Engineer: The target is a GPW/gp25 family protein from Piscirickettsiaceae, with this sequence: MNRTTGKVLSGIDHLRQRIADVLTTPMGTRVMRRDYGSRVFELIDNPMNERFKVEITMAVYEAFKSPVNGLYDLTLISVSVTANTSGQSFIDIEGKYVPTGEMLKLEQIAL

The starting binder is this nanobody: QVQLQESGGGLVQPGGSLRLSCAASGDTFSIYLMGWYRQAPGHQRELVAVKIGDGVSKYTESVKGRFTISRDNARKMVYLQMNSLKPEDTAVYYCNALDEENRNFLREENLYWGQGTQVTVSS

This is the structural model for those sequences.
């Protein structure tokens, strides 16, 4: 929340930012939280075939299961991974938003 | 240490449905992922669907919206519900599993495999 501007990030926008932070933070890079992050960013340099997409999906699942990452307000249901023509990778996440019980699609989370 | 047995294959008309089942036996307490591959004559085995842990599913694009993978951990079963079947879905379908201690999907030697069940879609 930015108190000086009077704007409050919505719960979903804040969740999206936290997910992106976890997925783009290699584990072991924070002194006080060495288990924070994921192995996702280490995988995205590989060719984006179906087997690597499963491995990335496993890495996202592992990141959501790790308590240190604090992603408890979304119950993960599915993950899709794509890349654009410039090689930039994105994920789409579908899950259940725990505070409301509603299904959410969080699209085009940049890696 | 893990044995996989498929069932439910058969001959079906285009637009029809089949449900494949795979029973796991042996040391099944540590299964991390279960899934399905298929192989058509003259083709490499290709991924169809996987179920990771307690809820995450991934499908290859050609089956999204038509196939549903589900898992019954109590019965050590994985299922593949196949709807709106097309001739292109004709293949031998193999069940697979990945152990918790060997969670590297990129290495085929880490996967347990069933013997396969034939699915034929033809008018």
């Amino acid at each position: 929340m930015n108190r000086t501007t009077g704007k409050v990030l919505s719960g979903i926008d804040h969740l999206r930012q936290r997910i992106a932070d976890v997925l783009t933070t290699p584990m072991g890079t924070r002194v006080m939280r060495r288990d924070y992050g994921s192995r996702v960013f280490e995988l995205i340099d590989n060719p984006m075939n179906e087997r690597f997409k499963v491995e990335i999906t496993m890495a996202v699942y592992e990141a959501f299961k790790s308590p240190v990452n604090g992603l408890y307000d979304l119950t993960l249901i599915s993950v899709s991974v794509t890349a654009n023509t410039s090689g930039q990778s994105f994920i789409d996440i579908e899950g259940k938003y725990v505070p409301t019980g509603e299904m959410l699609k969080l699209e085009q989370i940049a890696l | 240490q893990v044995q996989l047995q498929e069932s439910g294959g058969g001959l079906v008309q285009p637009g029809g449905s089949l449900r494949l089942s795979c029973a796991a036996s042996g040391d099944t307490f540590s299964i991390y992922l279960m899934g399905w591959y298929r192989q058509a004559p003259g083709h490499q085995r290709e991924l169809v669907a996987v179920k990771i842990g307690d809820g995450v599913s991934k499908y290859t694009e050609s089956v999204k919206g038509r196939f549903t993978i589900s898992r019954d951990n109590a019965r050590k079963m994985v299922y593949l519900q196949m709807n709106s079947l097309k001739p292109e879905d004709t293949a031998v379908y193999y069940c697979n599993a990945l152990d918790e201690e060997n969670r590297n999907f990129l290495r085929e030697e880490n996967l347990y495999w069933g013997q396969g069940t034939q699915v034929t879609v033809s008018s």

Analyst: All structures and outcomes here are predictions, untested by experiment.

Engineer: Numbering sequentially along each chain, what happens on changing the binder's tyrosine 32 to glutamine, in CDR1?

Analyst: The design ranks worse than the start. Tyr32 lies against the target's Met58 and Tyr61 and hydrogen-bonds to its Glu62, whereas glutamine only grazes them, probably for want of a broad ring. Binder Leu33 gains contact with target Met58, but binder Ser57 loses its backbone hydrogen bond to target Ile77.

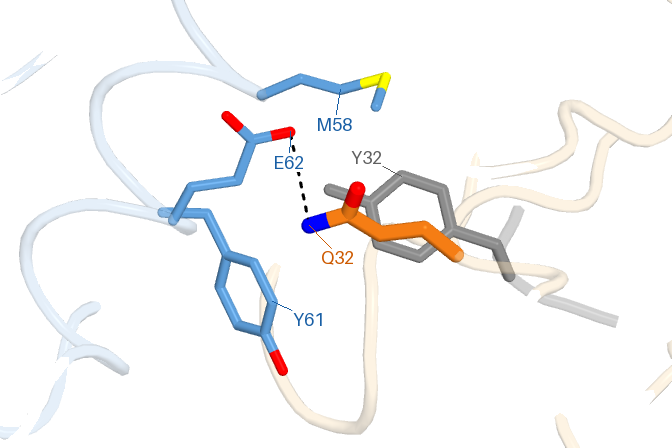
Tyrosine 32 to glutamine, with the old side chain gray, the new one orange, and target Met58, Tyr61 and Glu62 blue. Throughout, dashed lines are the polar contacts of just the one model drawn; the text goes by what most predictions agree on, which may be fewer bonds.

Engineer: What about its neighbour, leucine 33 to phenylalanine?

Analyst: It scores about level with the start, which remains the current lead. Phenylalanine rests on target Met58, which leucine hardly reached, and binder Lys58 gains a salt bridge to target Glu50. However, binder Val50 loses contact with target Val54, so gains and losses may cancel.

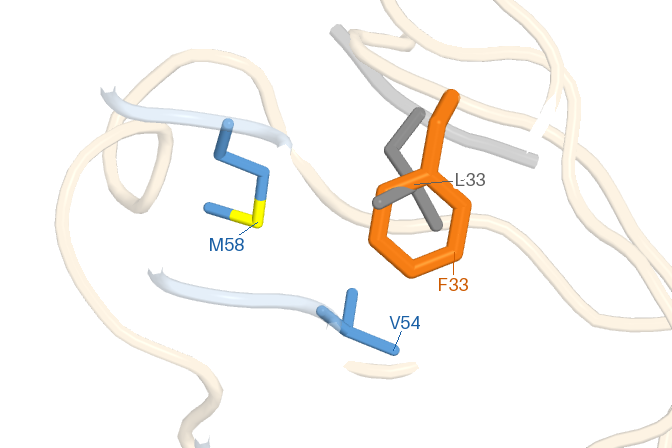
Leucine 33 to phenylalanine, beside target Val54 and Met58.

Engineer: And glycine 53 to tyrosine in CDR2, with leucine 106 to lysine in CDR3?

Analyst: That is a far poorer predicted binder, with no reliable placement on the target. Gly53 only brushed target Tyr61, while Leu106 lay against target Arg51, Phe52 and Glu55. Lysine might be repelled by that arginine, or tyrosine might fit badly, but the effects cannot be separated.

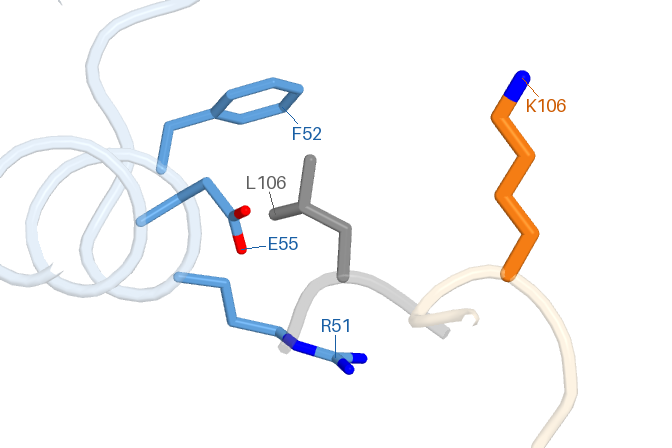
Leucine 106 to lysine, overlaid on the earlier design's pose, with target Arg51, Phe52 and Glu55.

Engineer: Suppose glycine 53 to tyrosine comes with tyrosine 32 to leucine instead?

Analyst: The design scores below the start. Its binding position is uncertain, so no new contacts can be described. Leucine cannot supply Tyr32's hydrogen bond to target Glu62, though either substitution could be responsible.

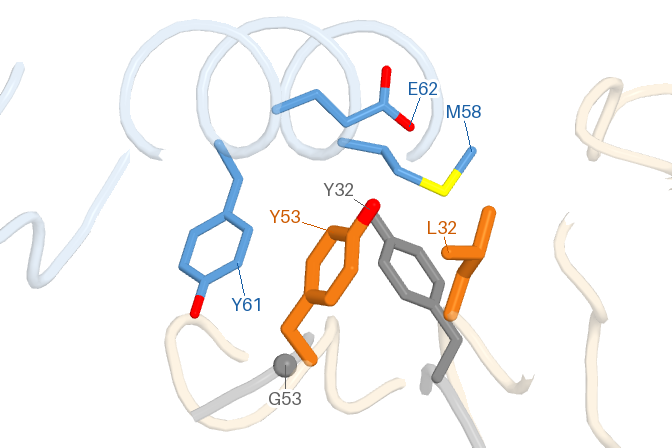
Tyrosine 32 to leucine and glycine 53 to tyrosine, near target Met58, Tyr61 and Glu62.

Engineer: How does lysine 58 to leucine fare, in CDR2?

Analyst: It ranks better and becomes the current lead. The lysine lay against target Lys53, while leucine touches both that residue and target Val54, plausibly replacing like-charge repulsion with hydrophobic contact. Binder Ser57 adds a backbone hydrogen bond to target Val79, and binder Leu33 and Leu47 meet target Met58 and Glu50, respectively.

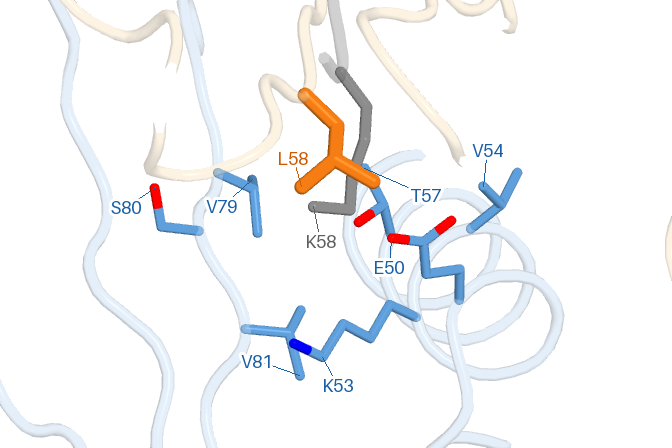
Lysine 58 to leucine, with target residues including Glu50, Lys53, Val54 and Val79.

Engineer: With Leu58 in place, what does leucine 33 to tyrosine do?

Analyst: It is expected to be a weaker binder than the current lead. The side chain's contact moves from target Met58 to Val54, while binder Phe105 loses its packing against target Arg51 and Val54 and its backbone hydrogen bond to target Glu55. Since phenylalanine was tolerated earlier, the added hydroxyl may be what unsettles CDR3.

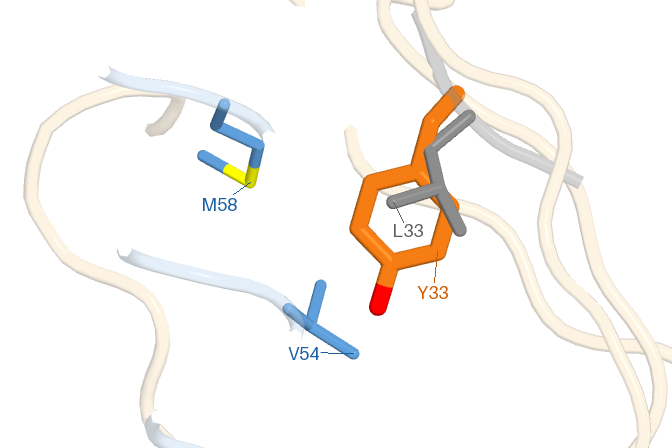
Leucine 33 to tyrosine, beside target Val54 and Met58.

Engineer: What about tyrosine 32 to arginine?

Analyst: That ranks worse. Arginine forms a salt bridge with target Glu62 but gives up the ring's contacts with target Met58 and Tyr61, and binder Asp54 loses its salt bridge to target Lys65. Charge pairing apparently cannot replace aromatic packing here.

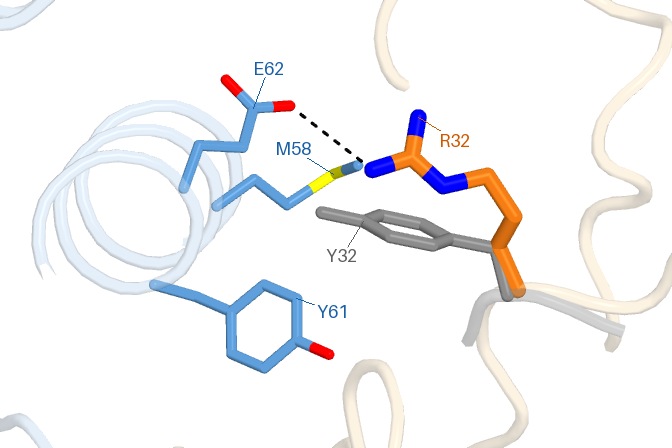
Tyrosine 32 to arginine, with target Met58, Tyr61 and Glu62.

Engineer: And glycine 53 to aspartate together with aspartate 54 to asparagine?

Analyst: The ranking is essentially unchanged, so neither is kept. Asp53 takes over hydrogen bonding to target Tyr61 and the salt bridge to target Lys65, while Asn54 has no lasting contact. Binder Arg103 also pairs with target Glu62, but mostly the same interactions seem to move along the loop.

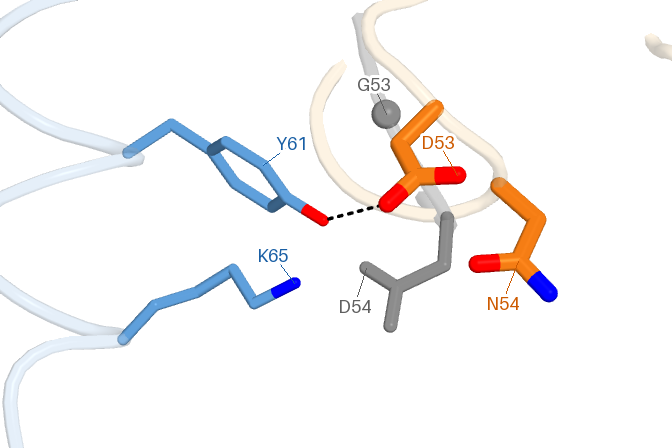
Glycine 53 to aspartate and aspartate 54 to asparagine, near target Tyr61 and Lys65.

Engineer: How does tyrosine 32 to isoleucine compare?

Analyst: It scores below the current lead. Isoleucine just skims target Tyr61 and loses target Met58 and Glu62, while binder Leu33 and Val50 also lose their packing. Hydrophobicity alone seems insufficient without tyrosine's reach and hydroxyl.

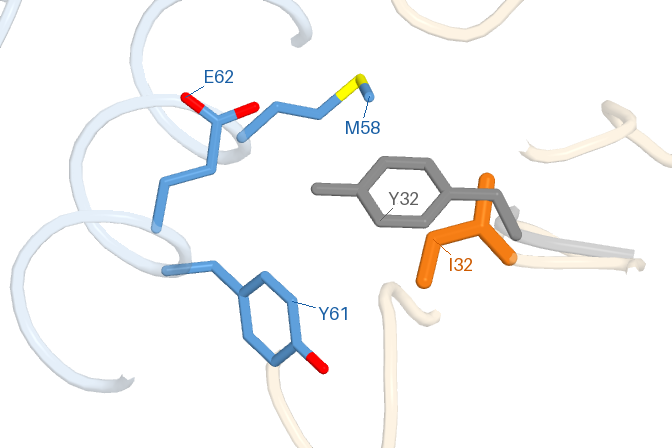
Tyrosine 32 to isoleucine, with target Met58, Tyr61 and Glu62.

Engineer: What comes of leucine 58 to valine?

Analyst: The two designs rank about equally, and leucine stays. Valine touches target Thr57 in place of Lys53 and Val54, and binder Leu33 and Leu47 lose some contact. The position may accept more than one aliphatic shape.

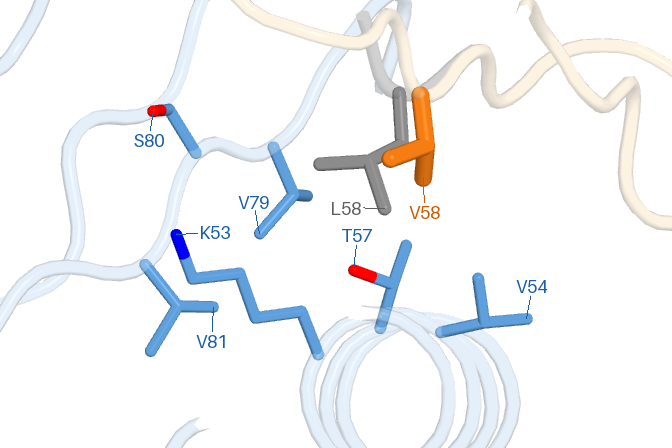
Leucine 58 to valine, with target residues including Lys53, Val54 and Thr57.

Engineer: And isoleucine 52 to phenylalanine, also in CDR2?

Analyst: It ranks far worse. Isoleucine nestles against Thr57, Met58 and Tyr61 on the target's helix, and with phenylalanine the binder cannot be placed with confidence. The larger, flat ring probably does not fit that space.

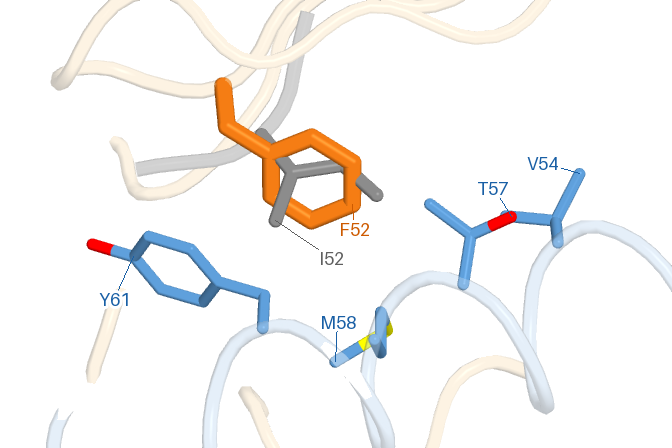
Isoleucine 52 to phenylalanine, among target Val54, Thr57, Met58 and Tyr61.

Engineer: What about valine 56 to proline in CDR2, plus glutamate 108 to aspartate in CDR3?

Analyst: This is a better predicted binder, and both substitutions carry forward. Proline keeps valine's contacts with target Tyr61 and Leu76 and adds target Thr57, Ser78 and Val79, spanning helix and strand. Asp108 retains the salt bridge to target Arg51. Proline may stiffen the loop and aspartate shortens the charged arm, but neither is assessed alone.

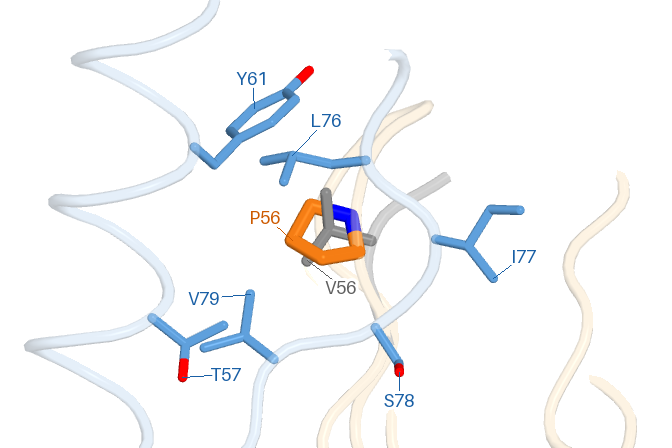
Valine 56 to proline, with target Thr57, Tyr61 and Leu76 through Val79.

Engineer: How about isoleucine 52 to arginine, with phenylalanine 105 to tyrosine in CDR3?

Analyst: The design scores far below the current lead and has no dependable bound arrangement. Arginine would put a long, charged chain where Ile52 met target Thr57, Met58 and Tyr61. Tyrosine adds a hydroxyl where Phe105 met target Arg51 and Val54, so either could contribute.

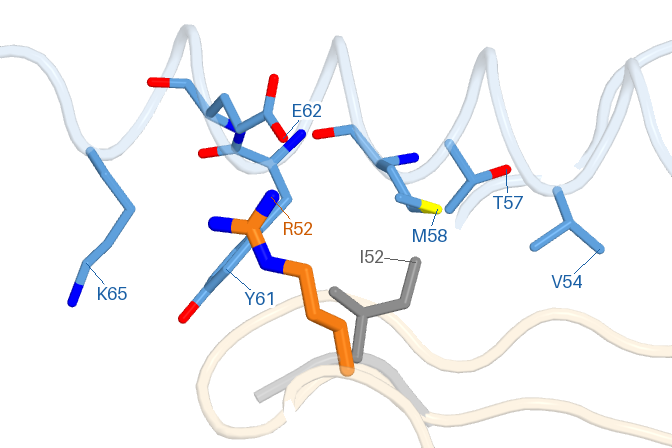
Isoleucine 52 to arginine, overlaid on the earlier design's pose, with target residues including Thr57, Met58 and Tyr61.

Engineer: What does glycine 53 to leucine do?

Analyst: It scores above the current lead and replaces it. Leucine settles against target Tyr61, which glycine scarcely reached. Covering that ring plausibly outweighs the loss of binder Asp108's salt bridge to target Arg51.

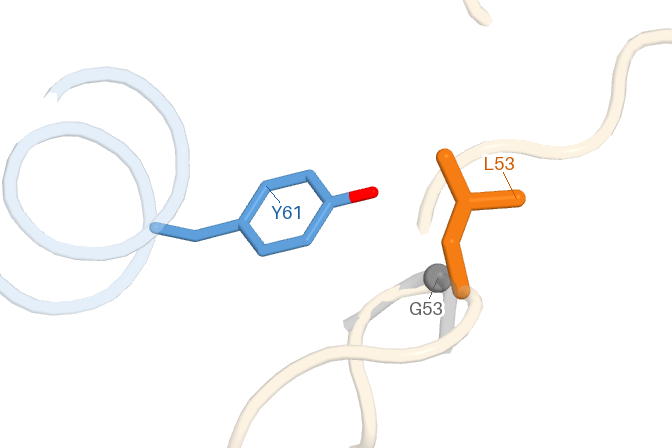
Glycine 53 to leucine, beside target Tyr61.

Engineer: And asparagine 104 to tyrosine, in CDR3?

Analyst: That design is expected to be a stronger binder and becomes the current lead. Asparagine only grazed target Arg39, whereas tyrosine lies against it. An aromatic face suits arginine's flat, charged end, which may explain the gain.

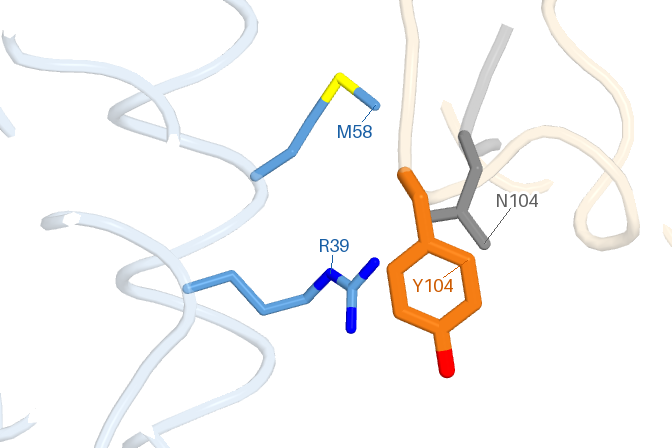
Asparagine 104 to tyrosine, with target Arg39 and Met58.

Engineer: What happens with tyrosine 32 to arginine alongside glycine 55 to aspartate, in CDR2?

Analyst: It ranks far worse, and its placement is unreliable. Tyr32 engaged target Met58, Tyr61 and Glu62, and arginine alone was already unfavorable there. Gly55 sat lightly by target Tyr61, Leu76 and Ile77, where a charge might fit poorly, but its share is unknown.

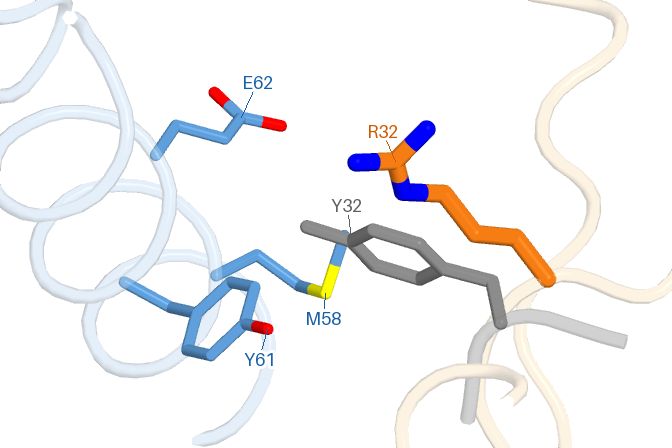
Tyrosine 32 to arginine, near target Met58, Tyr61 and Glu62.

Engineer: And leucine 33 to proline?

Analyst: It is a far poorer predicted binder. Proline still touches target Met58, and the only loss is binder Leu106's backbone hydrogen bond to target Glu55, so the contacts hardly explain the drop. Proline's constrained backbone might distort the nanobody itself.

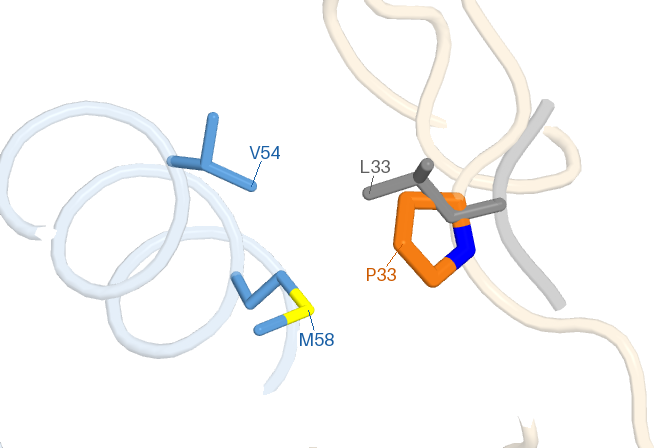
Leucine 33 to proline, beside target Val54 and Met58.

Engineer: Which design is best overall?

Analyst: The one carrying Leu53, Pro56, Leu58, Tyr104 and Asp108. It ranks far better than the start, and its predicted interface is confident. Its sequence is: QVQLQESGGGLVQPGGSLRLSCAASGDTFSIYLMGWYRQAPGHQRELVAVKILDGPSLYTESVKGRFTISRDNARKMVYLQMNSLKPEDTAVYYCNALDEENRYFLRDENLYWGQGTQVTVSS

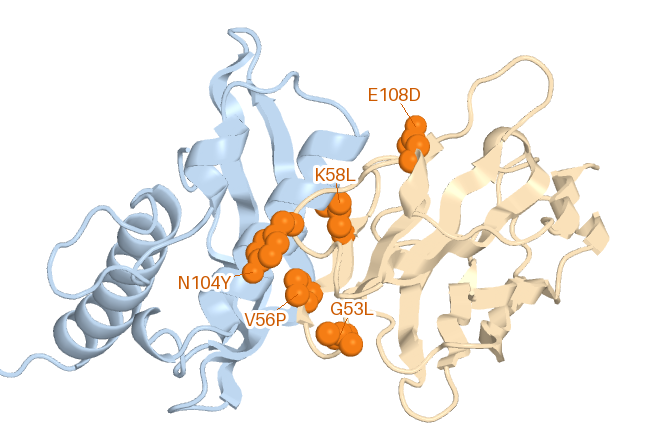
The whole final complex, with the target pale blue, the binder pale orange, and side chains that differ from the start as orange spheres.

Engineer: So what does this target want from a binder?

Analyst: The predictions favor close, mostly hydrophobic coverage of the target helix from Val54 to Tyr61. On the binder, that means tyrosine at 32, which also hydrogen-bonds to target Glu62, isoleucine at 52, leucine at 53, and leucine or valine at 58. In the best design, binder Pro56 lies between helix and strand, while Ser57 pairs its backbone with target Ile77 and Val79. CDR3 meets the target's arginines, with aromatic Tyr104 against Arg39, and Leu106 and acidic Asp108 at Arg51, where the salt bridge is present again.

They disfavor glutamine, arginine or isoleucine at binder position 32, phenylalanine at 52, and tyrosine or proline at 33. New charges at 52, 55 and 106 and tyrosine at 53 also warrant caution, though each appears only alongside another substitution.